The target is a Trm112 family protein from Gammaproteobacteria. Its binding site combines a short N-terminal helix, the loop that follows it, and a strand available for backbone pairing.

Target sequence: MKSEIISILRCPHTGEELTLFLLKDYKNRQNNNLENKLNIIKKHCVLNQLSKVLYNSSLTFLYPVIDEIPMLDPSKAIPIGSNS

Starting minibinder, 93 residues: GEKKALEILRKSHEKIYKEVKRYPMTEEEIEKIAKKNVSPDVEFKIEERGKFLFVIERVKGTNYYSIIIFYEENGRWKPVALMIGRNEYPYFQ

Predicted starting complex, target first:
Amino acid sequence: MKSEIISILRCPHTGEELTLFLLKDYKNRQNNNLENKLNIIKKHCVLNQLSKVLYNSSLTFLYPVIDEIPMLDPSKAIPIGSNS
Amino acid sequence: GEKKALEILRKSHEKIYKEVKRYPMTEEEIEKIAKKNVSPDVEFKIEERGKFLFVIERVKGTNYYSIIIFYEENGRWKPVALMIGRNEYPYFQ
């Protein structure tokens, strides 16, 4: 997926920019600096059988990428972190 | 309410997406597909912005919309994202 395509996408809930996460590229890490962010995303990908997701800057929603198409539908969003 | 409006959009949007994903198309071809498949409760428009084309649907009288985003490929358009929204973000910019 080209970065210029990702750059125009926005979170349908919050309007924030989105970042690509690829499960296959995620390193198994002992470093806790990224544990809260990337491990949470990894767990959701494994649970939902997703190899690619987009996440918003506030780390409150994930959106599946299916057949190379981001599904930016609020009903398909996977909430993460605090849902206050 | 909101759930019904999003479902109307999702159904209309999926009909259009099914056709436009088959191969890269001209804007004229995409417009014909949108006209043929749009729900009577929905209006649509097509906007070109640089390398991107947007097919934007909106439930009449509401701020609920969906967008199929296309990217230019050799003078034709290939879909690259599907969006459904209930605020002004994608519709605004």

At the start, L82 and I84 on the binder's fourth strand make backbone hydrogen bonds with target P70 and L72, while the face of the binder's sheet covers target E4, I5 and I8. All structures and outcomes here are computed, and none has been checked by experiment. Each trial mutates the running best, initially the starting design, and only predicted improvements are carried forward.

## Trial 1: Two loop positions

K51->N/Y89->F changes a lysine that forms a salt bridge with target E4 and a tyrosine lying against target R10 and G15. The design is predicted to bind about as well as before. N51 has no lasting contact and F89 only grazes target R10, so neither original interaction seems essential.

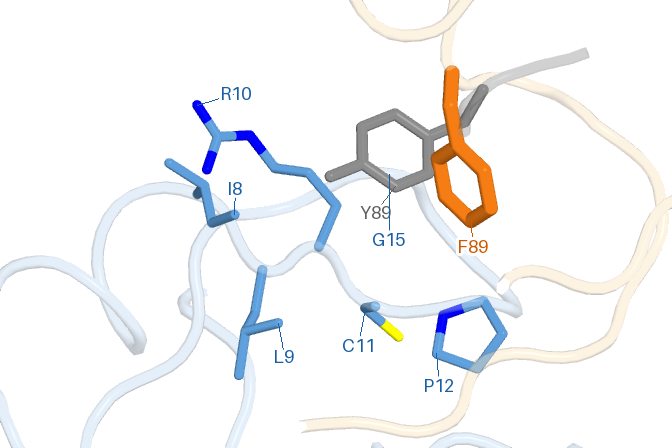
Y89->F, with the old side chain in gray, the new one in orange and target residues, including R10 and G15, in blue. In every panel, a dashed line is a polar contact in that particular model; only those that persist from model to model count as bonds in the text.

## Trial 2: First helix and second strand

In R10->N/F52->I, the binder's arginine starts out paired with target D73 and hydrogen-bonded to S75, and its phenylalanine covers target E4, I5 and I8. The pair is predicted to be harmful. N10 hardly reaches target D73, and I52 keeps target I5 and I8 but loses E4. Either shorter side chain could be responsible.

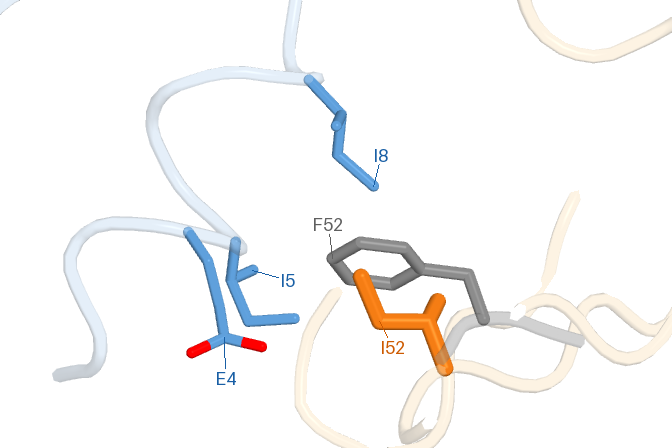
F52->I beside target E4, I5 and I8.

## Trial 3: Fourth strand and the following loop

V80->I/R86->K replaces a valine resting on target I5 and an arginine that brushes target H13. Affinity is expected to fall. I80 still meets target I5, and K86 finds no steady partner; these small differences do not explain the loss.

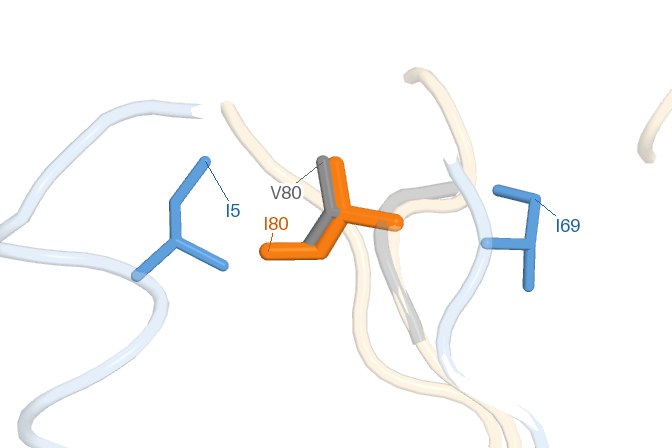
V80->I near target I5 and I69.

## Trial 4: Glutamine and serine

R10->Q/A81->S alters the binder's link to target D73 and S75, along with an alanine against target P70. This is predicted to destabilize the complex. Q10 hydrogen-bonds to both of the arginine's partners without a salt bridge, and S81 only skims target L9, I69, P70 and L72. The cost may come from the uncompensated loss of an ion pair or from a hydroxyl in nonpolar surroundings.

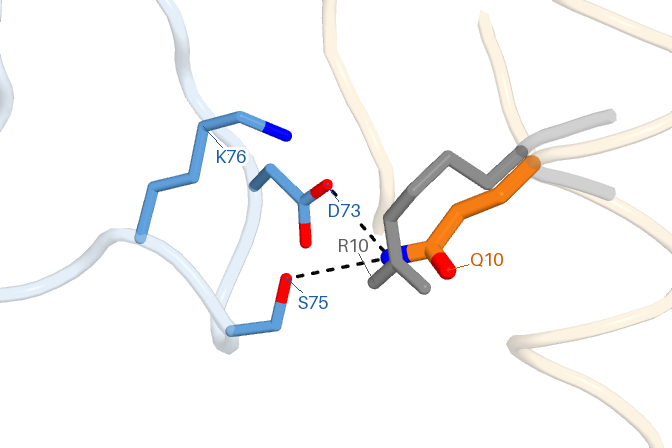
R10->Q facing target D73, S75 and K76.

## Trial 5: Two added positive charges

M25->K/Y71->R changes a loop methionine with no steady target contact and a third-strand tyrosine that lies across target K2, E4 and I5, hydrogen-bonding to E4. The variant is predicted to bind worse. K25 stays out of contact, while R71 gives up the ring's interactions and puts a positive charge near target K2, making it the likelier cause.

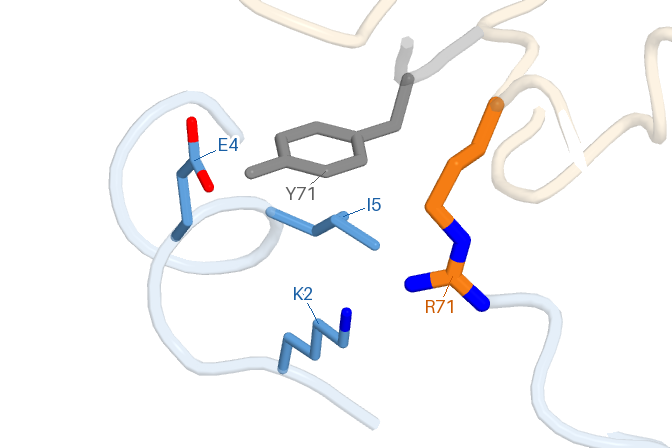
Y71->R beside target K2, E4 and I5.

## Trial 6: Two tyrosines

Y17->R/Y71->G replaces a helix tyrosine that lightly touches target I69, and again the ring over target K2, E4 and I5. These mutations are expected to reduce affinity. R17 grazes target M71 and G71 holds no contact, although binder A81 now meets target I5. Both substitutions at position 71 suggest that the ring's packing and hydrogen bond matter, though neither is tested alone.

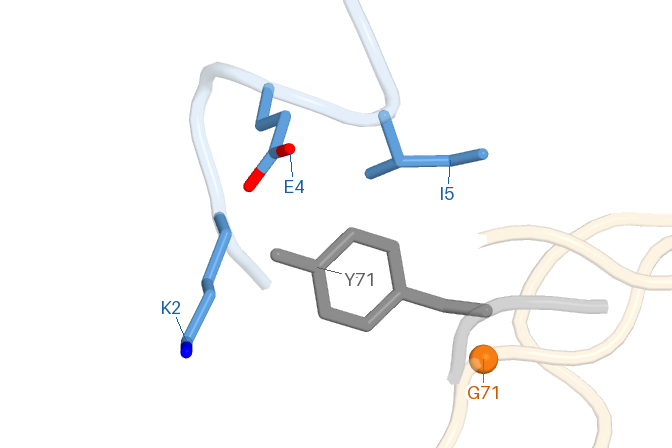
Y71->G with target K2, E4 and I5.

## Trial 7: The C-terminal loop

Y89->F/F92->L involves the tyrosine against target R10 and G15 and a phenylalanine with no regular partner on the target. The changes are predicted to be harmless. Neither new residue holds a contact, but binder P90 settles against target R10, perhaps making up for the tyrosine.

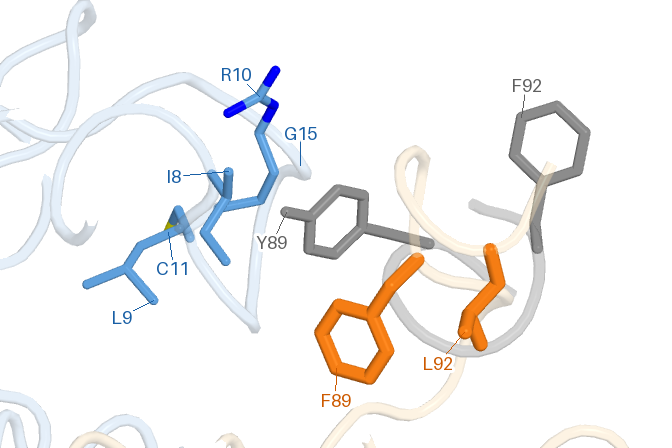
Y89->F/F92->L near target I8, R10 and G15.

## Trial 8: Second and fourth strands

F52->H/A81->I swaps the ring covering target E4, I5 and I8 and the alanine against target P70. The design is predicted to bind far worse, and no reliable arrangement of the complex emerges. Histidine may be too polar for the target's isoleucines, or the larger I81 may crowd the paired strands.

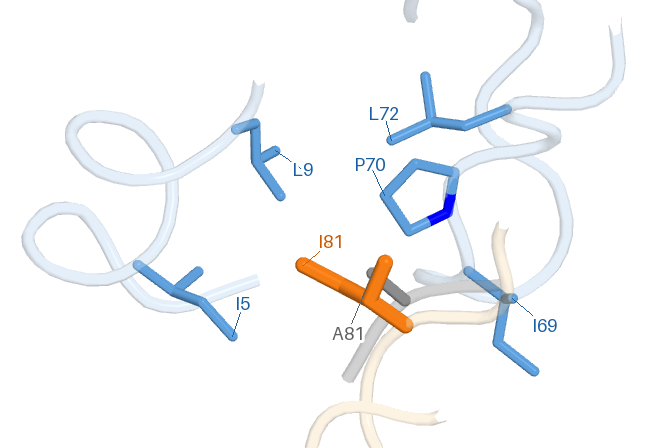
A81->I among target I5, L9, I69, P70 and L72.

## Trial 9: Methionine and tyrosine

M83->I/Y89->F changes a fourth-strand methionine touching target L72, together with the tyrosine at target R10 and G15. Predicted binding is essentially unchanged. I83 still meets target L72, while F89 disengages. Either hydrophobic side chain apparently serves at position 83.

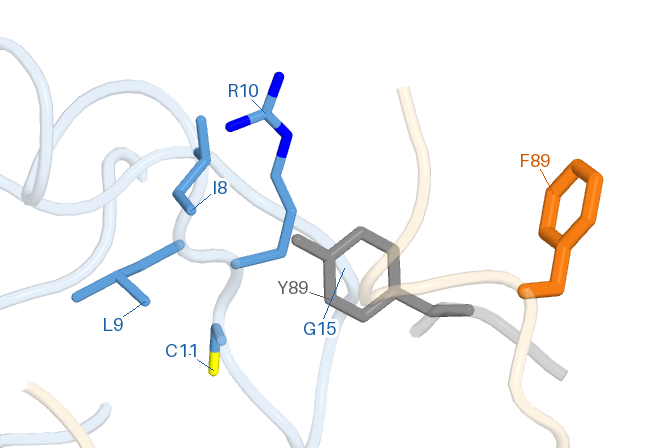
Y89->F alongside target I8, R10 and G15.

## Trial 10: A charge reversal on the helix

R10->E/Y89->F reverses the charge facing target D73 and S75 and removes the hydroxyl from the ring at target R10 and G15. The combination is predicted to be harmless. E10 sits near the like charge of target D73, but keeps the S75 hydrogen bond, and both it and binder E14 form salt bridges with target K76. F89 contacts target R10 and P12, and binder L82 loses target I69. The new ion pairs plausibly offset the repulsion, so arginine is not the only option here.

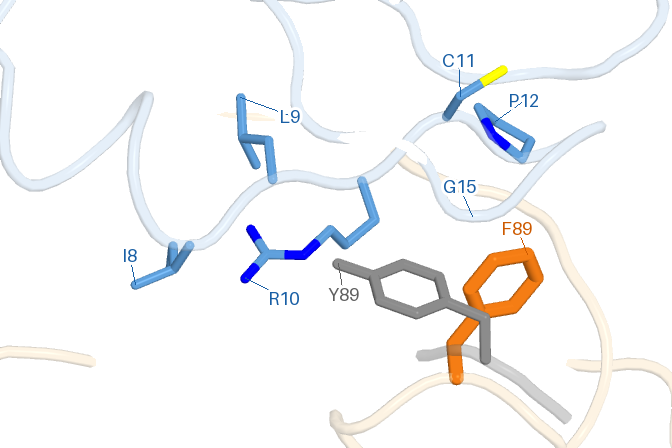
Y89->F near target R10, P12 and G15.

## Trial 11: Two lysines in the sheet

F54->K/I84->K replaces a ring on target I8 and an isoleucine that pairs with the backbone of target L72 and leans on D73. The result is predicted to be a less stable complex. K54 loses its contact. K84 keeps the old interactions and adds a salt bridge to target D73, but binder R10 loses its bonds to D73 and S75. The new ion pair seems merely to displace an existing one, while hydrophobic coverage shrinks.

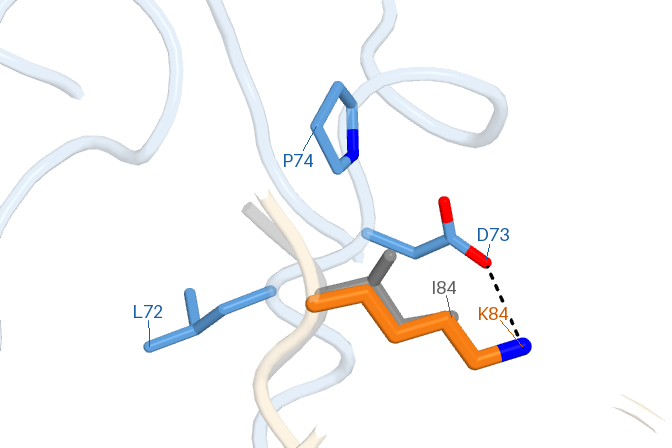
I84->K beside target L72, D73 and P74.

## Trial 12: Lysine and proline

R10->K/L82->P alters the arginine at target D73 and S75 and a leucine that touches target I69 and M71 while its backbone pairs with P70 and L72. The binder is predicted to bind worse. K10 makes no lasting contact, and P82 retains only target I69. Proline lacks an amide hydrogen and fits strands poorly, which probably explains the lost pairing, though both mutations may contribute to the outcome.

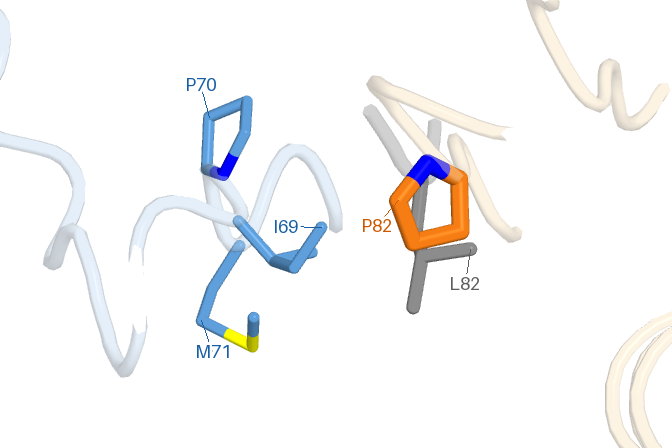
L82->P against target I69, P70 and M71.

## Trial 13: First helix and third strand

L6->F/I67->A changes two residues that have no steady contact with the target. The pair is predicted to be helpful, and this design becomes the running best. F6 reaches target P74, binder E14 gains a salt bridge with target K76, and A67 remains out of contact. An aromatic ring against proline is a favorable pairing and a likely source of the gain, although A67 could help indirectly by letting the helix shift.

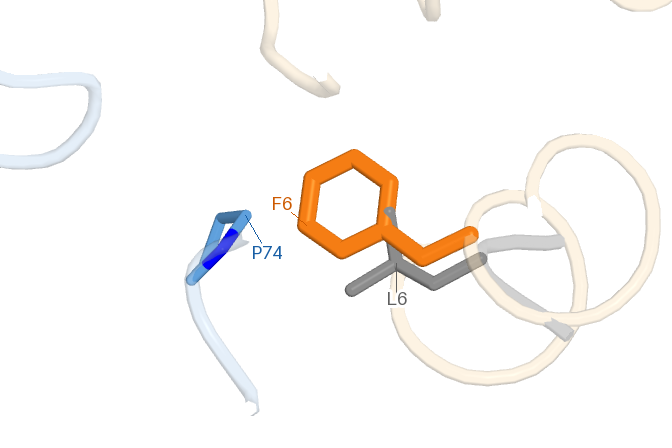
L6->F next to target P74.

## Trial 14: Two phenylalanines

F6->M/F52->D replaces the newly acquired ring on target P74 and the one over target E4, I5 and I8. This is expected to reduce affinity sharply, and the binder can no longer be placed with confidence. Aspartate would bring a negative charge beside target E4 and two isoleucines, a plausible cause, though losing F6 may add to it.

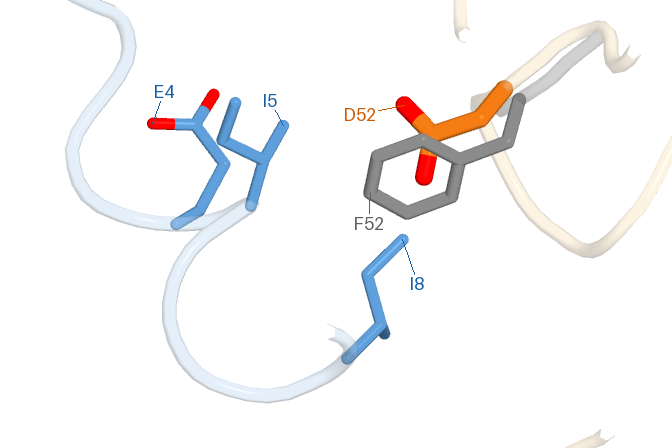
F52->D with target E4, I5 and I8.

## Trial 15: First strand and C-terminal loop

E47->K/R86->P changes two charged residues, neither steadily touching the target in the running best. The mutations are predicted to stabilize the complex, and both are carried forward. K47 makes no contact, but P86 nestles against target R10, C11, P12 and G15. Binder Y89 now touches target I8 and hydrogen-bonds to its backbone, binder R10 adds packing against target D73, and binder L82 loses target I69. Proline probably shapes the binder's loop to fit the target's, though its effect is not separated from that of K47.

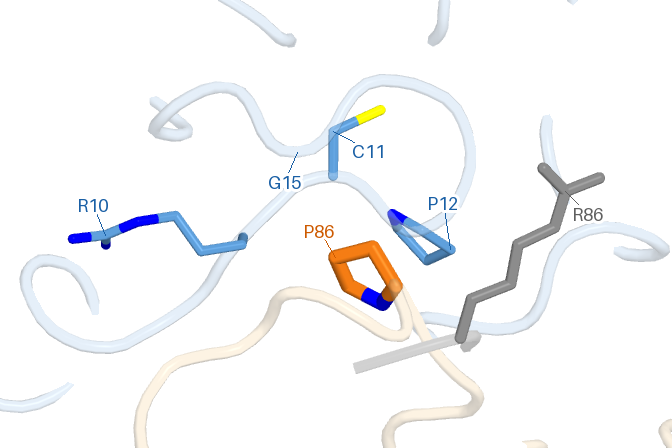
R86->P by target R10, C11, P12 and G15, with the old binder laid onto the new pose.

## Trial 16: A loop and the third strand

Y23->K/E72->K places lysines at two positions without regular target contacts. No appreciable change in affinity is expected. Neither lysine engages the target, which probably explains why the extra positive charge matters so little.

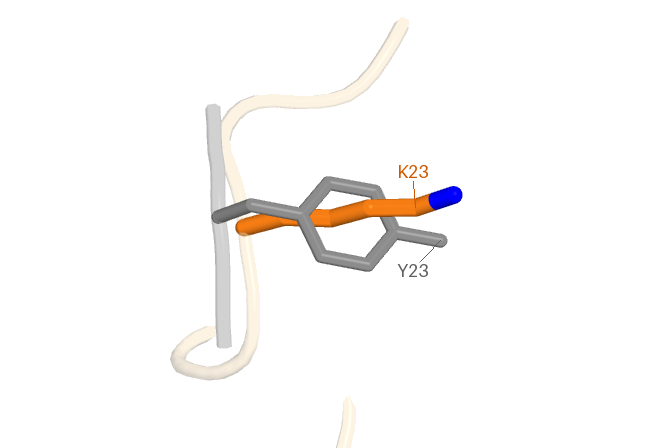
Y23->K, with no target residue close enough to be drawn.

## Trial 17: Exchanging neighbors

K21->R/R22->K swaps adjacent basic residues on the first helix, neither in steady contact with the target. The exchange is predicted to be harmless. Both remain off the interface, and although binder R10 loses its packing against target D73, the salt bridge persists.

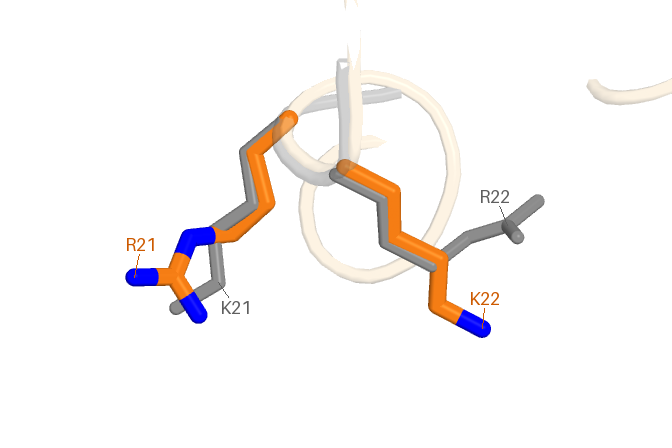
K21->R/R22->K, with no target residue near enough to show.

## Trial 18: Lysine and glutamate

R10->K/I69->E changes the binder's arginine at target D73 and S75 and its third-strand isoleucine on target I8. The design is predicted to bind far worse, with no dependable complex from which to read contacts. Burying a carboxylate against target I8 is a likely penalty, and lysine may also fail to reproduce the arginine's bonds, as in trial 12.

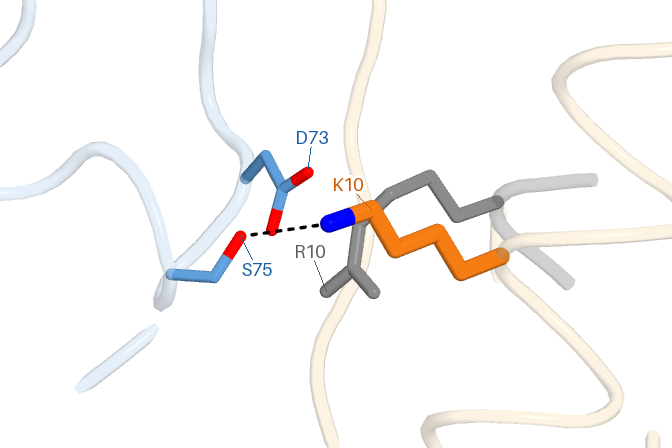
R10->K facing target D73 and S75.

## What the target wants

The overall best design comes from trial 15. It carries L6->F/E47->K/I67->A/R86->P and is predicted to bind far better than the start, with a confidently modelled interface.

Final sequence: GEKKAFEILRKSHEKIYKEVKRYPMTEEEIEKIAKKNVSPDVEFKIKERGKFLFVIERVKGTNYYSAIIFYEENGRWKPVALMIGPNEYPYFQ

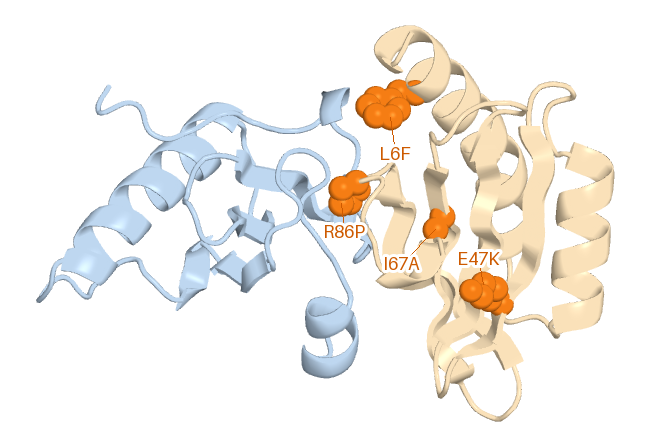
The whole final complex, with the target in pale blue, the binder in pale orange and the side chains that differ from the start as orange spheres.

The predictions favor a binder that pairs its backbone at positions 82 and 84 with target P70 and L72, flanked by a small nonpolar A81 and a hydrophobic residue at 83. Target I5 and I8 call for aromatic and aliphatic cover, supplied by binder F52, F54, I69, Y71 and V80. Around this core, the favored design puts F6 on target P74, P86 against the target loop from R10 to G15, and Y89 on target I8. Target D73, S75 and K76 are best met by complementary polar partners, here binder R10 and E14, although glutamate at 10 is tolerated in a variant where it reaches K76.

Because the mutations come in pairs, individual assignments remain inferences. Still, the predictions argue against charged or polar replacements over target I5 and I8, removing the rings at binder 52 and 71, bulk at 81, proline within the paired strand, and a second positive charge competing for target D73.